# Substitutions in an antibody against a CoA-binding protein

The target is a CoA-binding protein from the Nitrospinae/Tectomicrobia group.

Target sequence: MNPSERRLAEILANARTIAVVGLSDDPGRASHRIAAYLQAAGYRILPVNPEVPEALGEKSFRSLEEIAGPVDIVDVFRRPALIPPVAEDFLRMKARPPVFWMQKGIAHPESARRLEAAGAEVVQDLCIKTAHRLLLAGQPSG

Starting Fv, numbered sequentially along each chain: VH: QVQLQQSGAELVKPGASVKISCKASGYTFTNYDMNWVKQRPGKGLEWIGQIYPGNGDTNYNGKFKGKATLTADKSSSTAYMQFSSLTSEDSAVYFCARNLGPWNKALGYWGQGTTLTVSS VL: DIQMTQTTSSLSASLGDRVSISCRASQDLVVLLNWYQQKPDGTVKLLIHYIKNLASGVPSRFSGSGFGTDYSLTITNLEQEDIATYFCQQTRKYPFTFGAGTKLEIK

Backbone model:
């Protein structure tokens, strides 16, 4: 089960650096559009994709383990079958991030339980752009 | 690098109309909301409303609907606020202010202010 | 409308002091609470957004905190340049609203 809306707002408000696993260099792909949104919102984006050398003006990492500096959120665009190896990479990071975020359509409850047991907060099946727009950009509804 | 340059002080008579300008530079004008804020002498700040220059959409504080009209000219990167039927209650300093980010509605960049005096 | 209340209208302190300025909202703001500084010459700048995130160029002696409806701006090691009026603001719901301001004077 995902963190509350309040907790999601706190996570997004306090984060500065987001590593995006599966970030494409094709502007037509969801991973690219959503990462571009986050970059425009003021987050530093670290692309993580062994097949992409650069995205959004940032050099890409081949895996999460290559990232030496702090990361606040790992945002994952990988089909569910590929979540376990990404979760293992996350757990091996030198400066382990507090948050593992699986995008809309992506859930892996077994990996989520393992990550939570290791102290991470896990978000499943939720678009990070949608959450940011609803929780931080201010809602126009009365 | 972001700069908001407002038009100069205005002295007007009750019942008149006035149009205050805010010229933007150092960023893509059409991508950020432009806000307007009122401050009466010795008083606090009141949000008047905002305009998104990209498509002209506006949101007004209901207190200022019918009093203030917000417009933007994309070709000159200039936002405008027009008042009608001025009274002494409209005497104030008026600021334009840009959102901190496209989705962050904190007022990140402020103009220098324009003093409006309504006097008979 | 969400009302923003700053009950202290003015505050006097000495150079080097620590002060806190309170702000209360009539509704939960979650994280959508900002602070502004207005200098005596009338210029305004953003200090803090999302409760505690310092705007670019703002000294670390400024900090923000709060939860739900209760928020604080704290200034440590007060300097002469901190003479100003401080406003909180919510951006959760239209119309965006400000507190009445707290004027800080240094003796």
């Amino acid at each position: 089960m995902n963190p509350s809306e309040r907790r999601l707002a706190e996570i997004l408000a306090n984060a500065r650096t987001i590593a995006v696993v599966g970030l494409s260099d094709d502007p037509g792909r969801a991973s690219h559009r959503i990462a571009a949104y986050l970059q425009a919102a003021g987050y530093r984006i670290l692309p993580v994709n062994p097949e992409v050398p650069e995205a959004l003006g940032e050099k890409s990492f081949r895996s999460l383990e290559e990232i030496a500096g702090p990361v606040d959120i790992v945002d994952v665009f990988r089909r569910p079958a590929l979540i376990p190896p990404v979760a293992e990479d996350f757990l091996r990071m030198k400066a382990r991030p507090p948050v593992f975020w699986m995008q809309k359509g992506i859930a892996h409850p077994e990996s989520a339980r393992r990550l939570e047991a290791a102290g991470a907060e896990v978000v499943q099946d939720l678009c990070i752009k949608t959450a940011h727009r609803l929780l931080l950009a201010g809602q126009p509804s009365g | 690098q972001v700069q908001l340059q407002q038009s100069g002080a205005e002295l007007v008579k009750p019942g008149a109309s006035v149009k205050i300008s805010c010229k933007a530079s150092g960023y893509t004008f059409t991508n950020y909301d432009m806000n307007w804020v009122k401050q009466r002498p010795g008083k606090g700040l009141e949000w008047i409303g905002q305009i998104y220059p990209g498509n002209g959409d506006t949101n007004y504080n209901g207190k200022f609907k019918g009093k203030a009209t917000l417009t933007a000219d994309k070709s000159s990167s200039t936002a405008y606020m027009q008042f009608s039927s001025l009274t002494s209650e409209d005497s104030a300093v008026y600021f334009c202010a840009r959102n901190l980010g496209p989705w962050n509605k904190a007022l990140g960049y402020w103009g220098q202010g324009t003093t409006l005096t309504v006097s008979s | 409308d969400i009302q923003m209340t700053q009950t202290t209208s003015s505050l006097s302190a000495s150079l080097g002091d620590r002060v806190s300025i309170s702000c209360r909202a009539s509704q939960d703001l979650v994280v959508l609470l900002n602070w502004y500084q207005q200098k005596p010459d009338g210029t305004v700048k953003l200090l803090i957004h999302y409760i505690k995130n310092l705007a670019s160029g703002v000294p670390s002696r400024f900090s923000g905190s709060g939860f739900g409806t209760d928020y604080s701006l704290t200034i440590t090691n007060l300097e002469q340049e901190d003479i100003a009026t401080y406003f909180c603001q919510q951006t959760r719901k239209y119309p965006f609203t400000f507190g009445a301001g707290t004027k800080l004077e240094i003796k």

All structures and binding effects described here were predicted by computation, not measured.

## 1. VH W103F

In CDR-H3, Trp103 packed against the target's Tyr37, Arg133 and Ala137. The phenylalanine mutant was superior by the score and became the best design so far. Phe103 kept target Tyr37 but traded the other partners for Ala40 and Ala41 on the same helix. A compact, nonpolar ring probably suited the shallow surface these alanines offer.

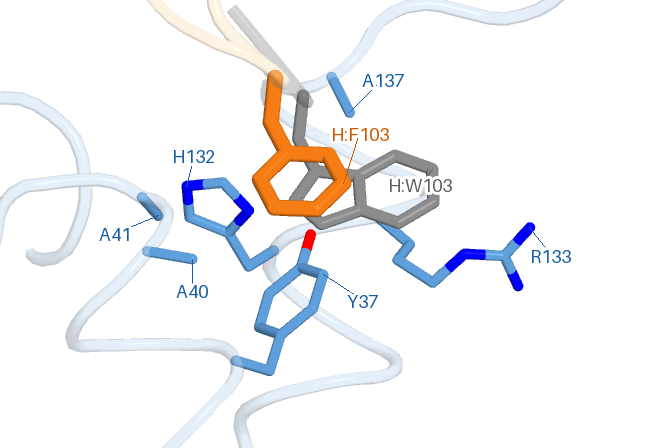
VH W103F near target Tyr37, Ala40, Ala41, Arg133 and Ala137, with the old side chain gray, the new one orange and target residues blue. These views use one predicted model apiece and draw its polar contacts as dashes; the discussion ignores those that don't recur across predictions.

## 2. VH G101A, VH K105P and VL Y94L

VH Gly101 had no stable contact, and VH Lys105 grazed target Ala137. VL Tyr94, in CDR-L3, lay against target Gln139 and Pro140, its backbone hydrogen-bonding to Ser141.

By the score, this mutant was inferior. Ala101 brushed target Ala41, Pro105 packed against Ala137, and Leu94 retained only Pro140. VL Tyr50 gained a hydrogen bond to the target's Leu136 backbone, while VL Val30 lost its backbone bond to target Arg6. No single substitution could be blamed.

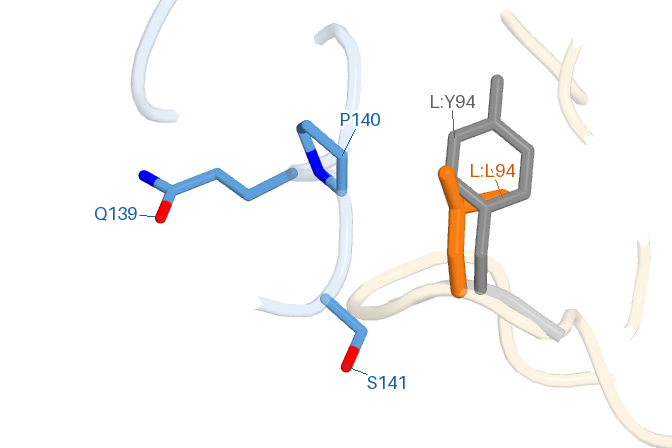
VL Y94L beside target Gln139, Pro140 and Ser141.

## 3. VH F103H

Phe103 rested on target Tyr37, Ala40 and Ala41. Histidine proved inferior by the score. It reached Tyr37 and Ala41 only, and its polar ring was probably a poorer match for this nonpolar patch.

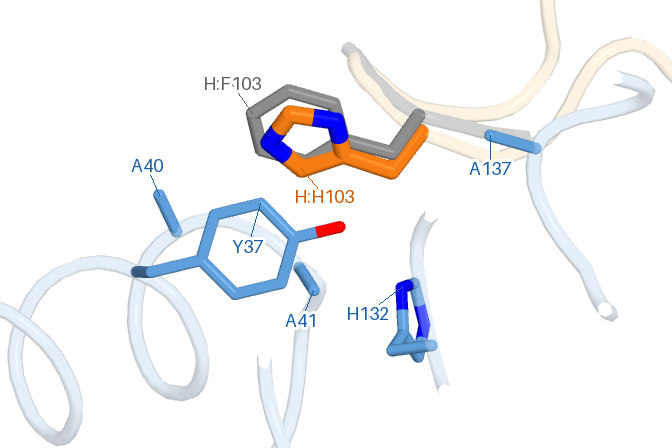
VH F103H with target Tyr37, Ala40 and Ala41.

## 4. VH F103H and VL V30I

The same histidine substitution was paired with one at CDR-L1 Val30, whose backbone hydrogen-bonded to target Arg6. The pair was far inferior by the score. His103 touched all of phenylalanine's partners, and Ile30 packed against Arg6 without the hydrogen bond. Losing that bond may have added to the cost of burying a polar ring.

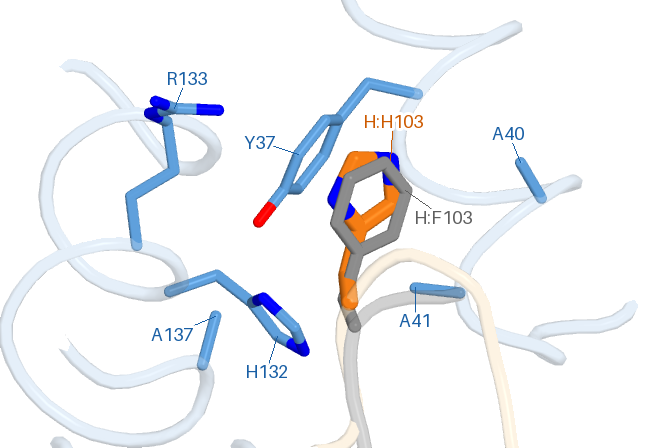
VH F103H among target Tyr37, Ala40, Ala41 and Arg133.

## 5. VH Y52N and VH K105P

Tyr52, in CDR-H2, had no lasting contact, while Lys105 only skimmed target Ala137. Superior by the score, this mutant became the best design so far.

Asn52 stayed off the target, and Pro105 lightly touched Leu136 and Ala137. VL Tyr50 again gained a hydrogen bond to the target's Leu136 backbone. Proline may have stiffened CDR-H3 favorably, but neither substitution was tested alone.

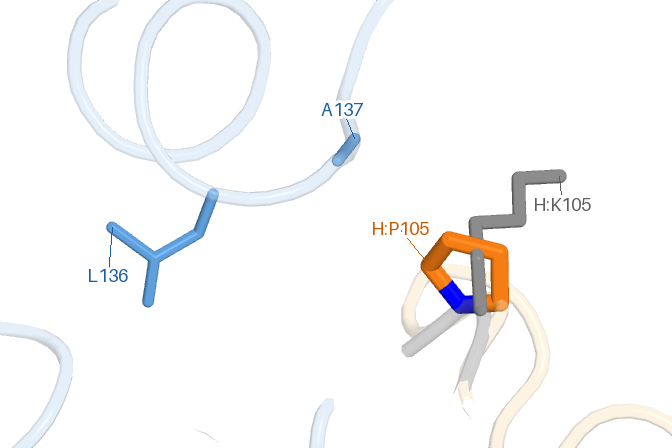
VH K105P beside target Leu136 and Ala137.

## 6. VL V30I

Val30 now made only glancing contact with target Arg6 and Ala9. Isoleucine left the score essentially unchanged, so valine stayed. Ile30 packed against Arg6, but one more carbon against a flexible, charged side chain apparently offered little.

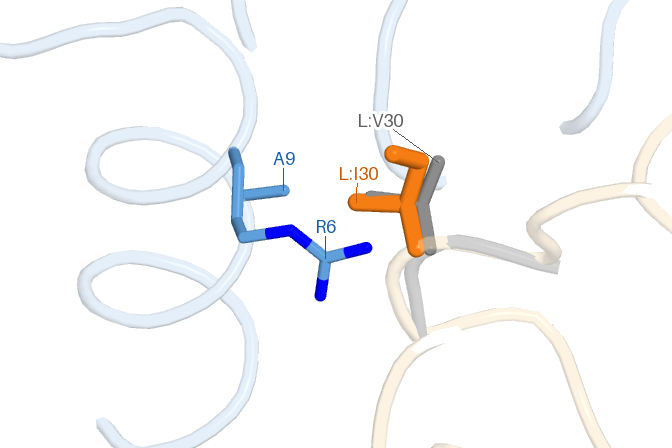
VL V30I beside target Arg6 and Ala9.

## 7. VH F103H and VH P105K

Phe103 covered target Tyr37, Ala40 and Ala41, and Pro105 bordered Leu136 and Ala137. Replacing both gave a mutant far inferior by the score. His103 held only Tyr37, and Lys105 grazed Ala137. Poorer nonpolar packing and a looser loop may both have contributed.

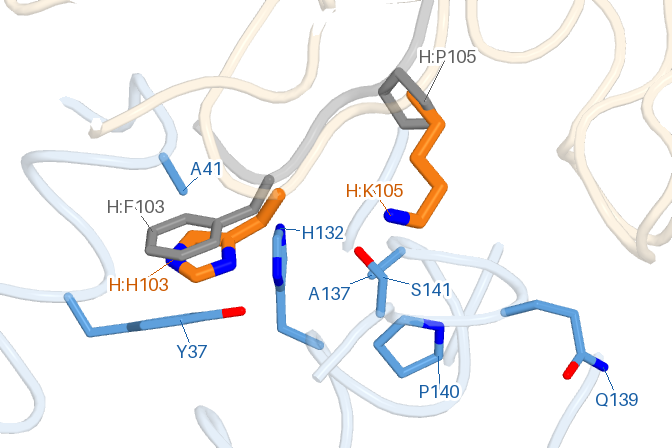
VH F103H and P105K near target Tyr37, Ala41 and Ala137.

## 8. VH G101A, VH P102I and VL V30I

VH Gly101 lacked a steady partner, VH Pro102 brushed target Ala40, and VL Val30 brushed target Arg6 and Ala9. The score ranked this mutant far inferior.

Ala101 skimmed target Ala41, Ile102 packed against Ala40, and Ile30 against Arg6, so the contacts did not explain the loss. V30I alone had been neutral, which pointed toward the CDR-H3 substitutions. Glycine and proline have unusual backbone preferences, and replacing them may have strained the loop.

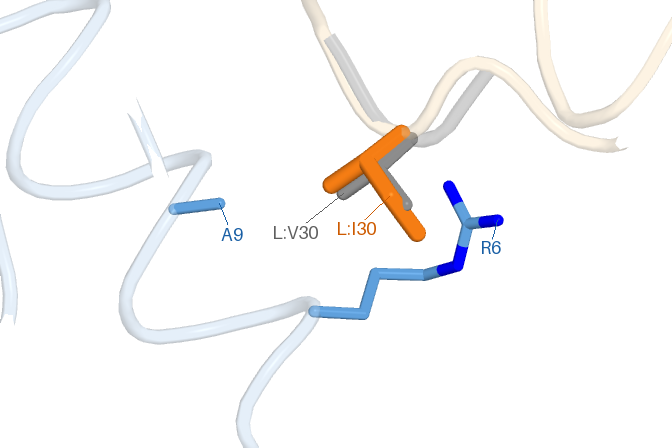
VL V30I next to target Arg6 and Ala9.

## 9. VH F103H, VL V30I and VL Y94L

VH Phe103 lay on target Tyr37, Ala40 and Ala41. VL Val30 grazed target Arg6 and Ala9, and VL Tyr94 packed against Gln139 and Pro140.

This mutant was about level by the score and was not kept. His103 retained phenylalanine's partners, Ile30 leaned on Arg6, and Leu94 had no stable contact. Leucine may have offset histidine's usual cost, though the contacts did not show how.

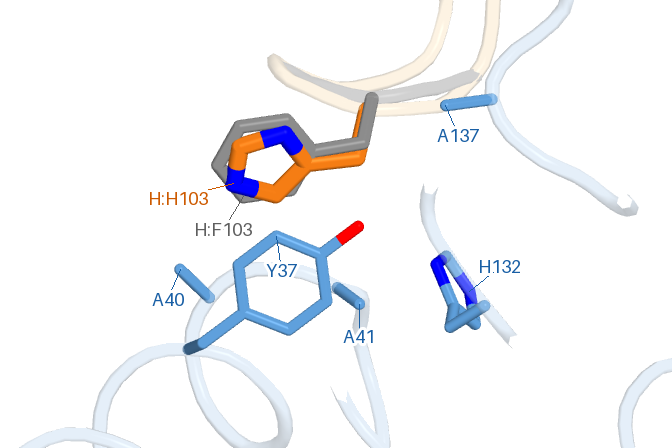
VH F103H against target Tyr37, Ala40 and Ala41.

## 10. VH G101A and VH F103H

Gly101 had no regular partner, whereas Phe103 spanned target Tyr37, Ala40 and Ala41. The double mutant came out inferior by the score. Ala101 just reached Ala40, and His103 kept only Tyr37. The added methyl group probably could not make up for the ring's lost packing.

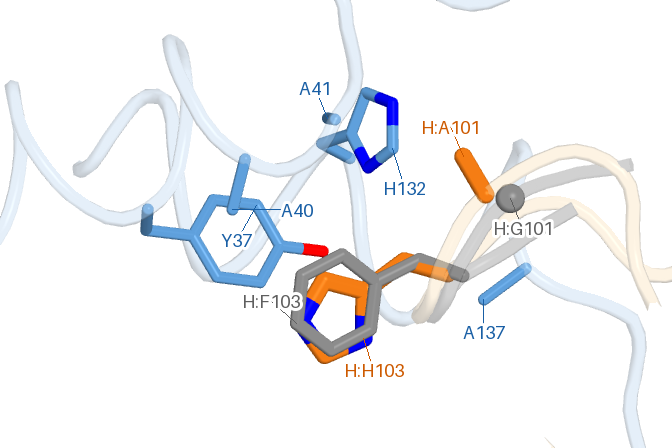
VH F103H and G101A near target Tyr37, Ala40 and Ala41.

## 11. VH F103W

Tryptophan returned in place of Phe103, which contacted target Tyr37, Ala40 and Ala41. The reversion was inferior by the score. Trp103 met Tyr37 and Ala41 but missed Ala40, again suggesting that the larger ring fitted less well.

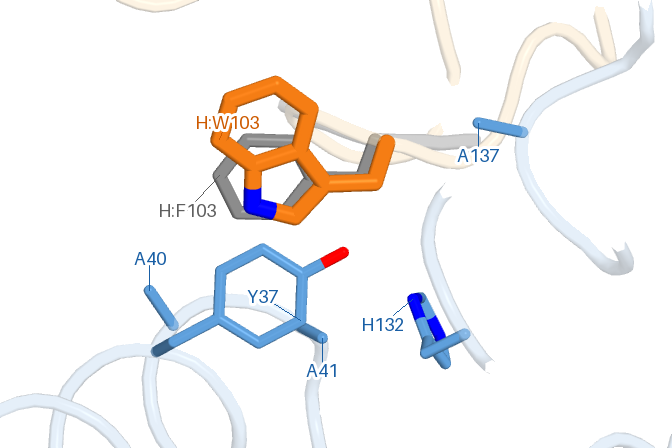
VH F103W with target Tyr37, Ala40 and Ala41.

## 12. VH F103H and VL L32V

VH Phe103 sat on the target's Tyr37 patch, and VL Leu32, in CDR-L1, packed against target Leu136. By the score, the mutant was far inferior.

His103 kept the same partners, and VH Pro102 settled against target Ala40, but Val32 only grazed Leu135 and Leu136. Shortening the side chain probably weakened a hydrophobic contact, on top of any cost from histidine.

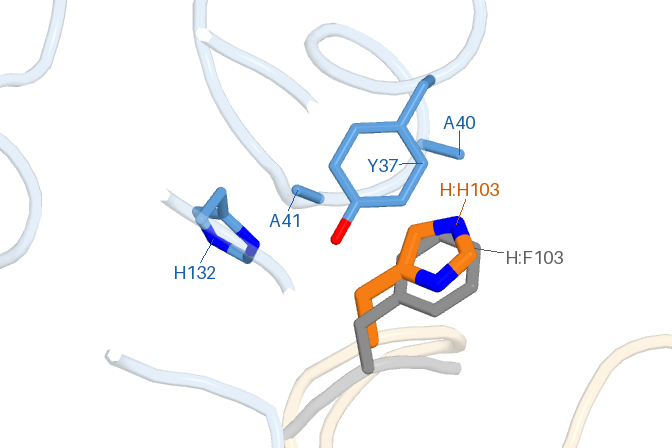
VH F103H near target Tyr37, Ala40, Ala41 and His132.

## 13. VH F103L and VL N53M

VH Phe103 packed against target Tyr37, Ala40 and Ala41, while VL Asn53, in CDR-L2, hydrogen-bonded to the backbone of target Ala13. This combination was also far inferior by the score.

Leu103 contacted target Tyr37, Ala41 and His132. Met53, whose side chain cannot donate a hydrogen bond, lay against target Asn14, and VL Tyr50 lost its bond to Leu136. The missing bonds and the missing aromatic ring were both plausible causes.

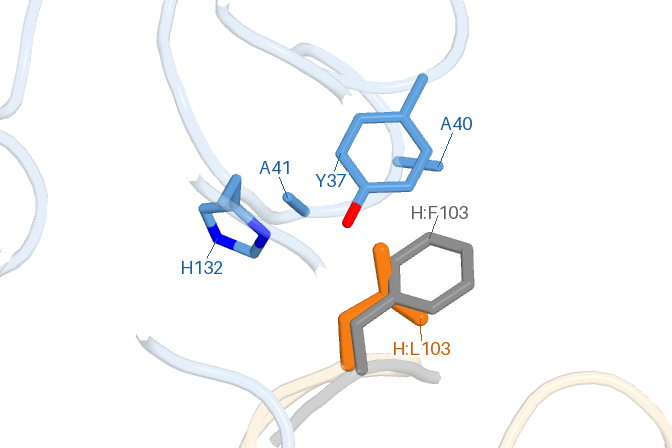
VH F103L among target Tyr37, Ala40, Ala41 and His132.

## 14. VL R92F, Y94L and F96W

In CDR-L3, Arg92 shared a backbone-to-backbone hydrogen bond with target Gln139, Tyr94 packed against Gln139 and Pro140, and Phe96 had no steady contact. The mutant was superior by the score and became the best design so far.

Phe92 preserved the backbone bond. Leu94 formed its own with Gln139 while packing against Pro140, and the larger Trp96 reached target Gly138. Together they seemed to hold the target's loop more fully, although their separate contributions were unknown.

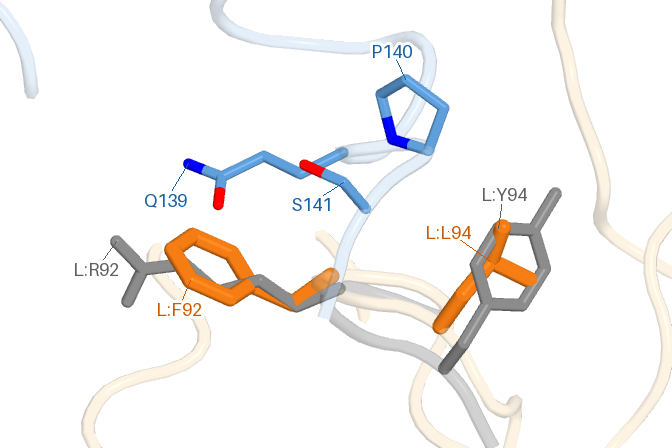
VL Y94L and R92F beside target Gln139, Pro140 and Ser141.

## 15. VH P102A, VL F92Y and VL L94Y

VH Pro102 brushed target Ala40. VL Phe92 and Leu94 both paired with the backbone of target Gln139, and Leu94 also touched Pro140. The score placed this mutant as inferior.

Ala102 still brushed Ala40, but Tyr92 merely grazed target Gly138 and Gln139. Tyr94 packed against Gln139 and Pro140 and hydrogen-bonded to the Gln139 backbone. The main-chain pairing was gone, a likely cost, though removing proline may also have mattered.

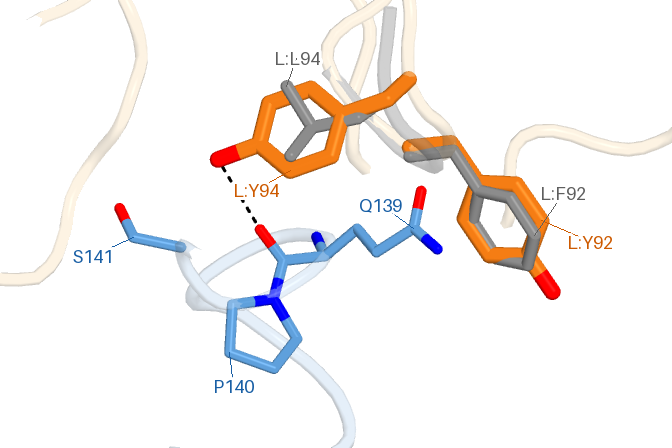
VL L94Y and F92Y beside target Gln139, Pro140 and Ser141.

## 16. VH F103L and VL Y50W

VH Phe103 covered target Tyr37, Ala40 and Ala41. VL Tyr50, in CDR-L2, packed against target Ala13 and Leu136 and hydrogen-bonded to the latter's backbone. Changing both was far inferior by the score.

Leu103 contacted target Tyr37 and Arg133, leaving the alanines. Trp50 kept tyrosine's packing partners but lost the bond, presumably for want of the hydroxyl. Either change could have driven the decline.

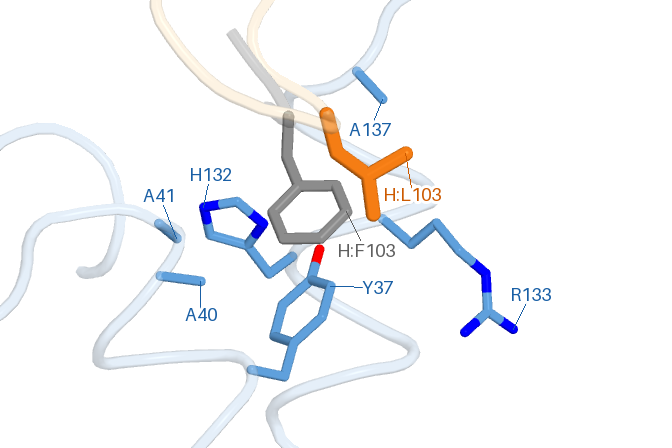
VH F103L among target Tyr37, Ala40, Ala41 and Arg133.

## 17. VH F103W and VL L32G

VH Phe103 rested on the target's Tyr37 patch, and VL Leu32 on target Leu136. This mutant was inferior by the score. Trp103 reached all of phenylalanine's partners, while Gly32 had no stable contact. Losing the leucine packing probably hurt, but tryptophan had already been unfavorable alone.

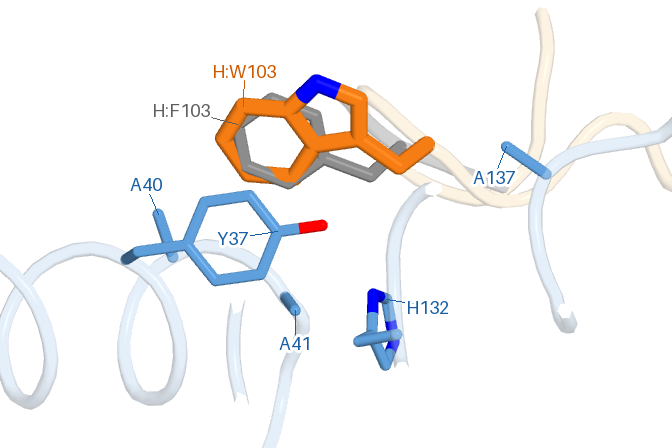
VH F103W against target Tyr37, Ala40 and Ala41.

## The best design overall

Mutant 14 was the best, far superior to the start by the score and with a confidently predicted interface. It carried VH Y52N, W103F and K105P, together with VL R92F, Y94L and F96W.

Final sequence: VH: QVQLQQSGAELVKPGASVKISCKASGYTFTNYDMNWVKQRPGKGLEWIGQINPGNGDTNYNGKFKGKATLTADKSSSTAYMQFSSLTSEDSAVYFCARNLGPFNPALGYWGQGTTLTVSS VL: DIQMTQTTSSLSASLGDRVSISCRASQDLVVLLNWYQQKPDGTVKLLIHYIKNLASGVPSRFSGSGFGTDYSLTITNLEQEDIATYFCQQTFKLPWTFGAGTKLEIK

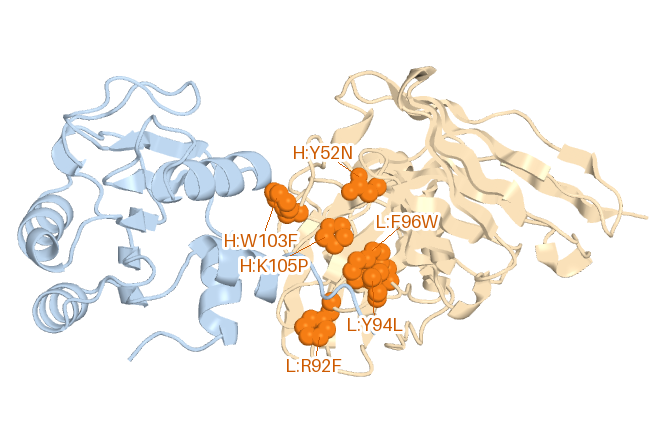
The final complex, with the target pale blue, the antibody pale orange and side chains that differ from the start as orange spheres.

## What this target wants from a binder

The predictions favored a medium-sized, nonpolar aromatic ring at VH 103, covering target Tyr37, Ala40 and Ala41. Phenylalanine beat tryptophan and histidine directly, and leucine appeared only in inferior combinations. Nearby, they favored keeping VH Gly101 and Pro102, with Pro105 against target Ala137.

Around target Ala13 and Leu136, the favored design combined hydrophobic packing from VL Leu32 and Tyr50 with hydrogen bonds from Tyr50 and Asn53 to the target backbone. Along the target's first helix, VL Asp28 formed a salt bridge with Arg6, VL Val30 and framework Phe67 packed against that arginine, and VL Val31 covered Ala9, Glu10 and Ala13. Of these last four positions, only Val30 was varied, without benefit.

For the target's Gly138–Pro140 loop, the predictions favored VL Phe92, Leu94 and Trp96 as a set, combining main-chain pairing with nonpolar packing. They disfavored combinations that shortened VL Leu32, replaced the hydrogen-bond donors at VL 50 and 53, or disrupted the pairing with target Gln139.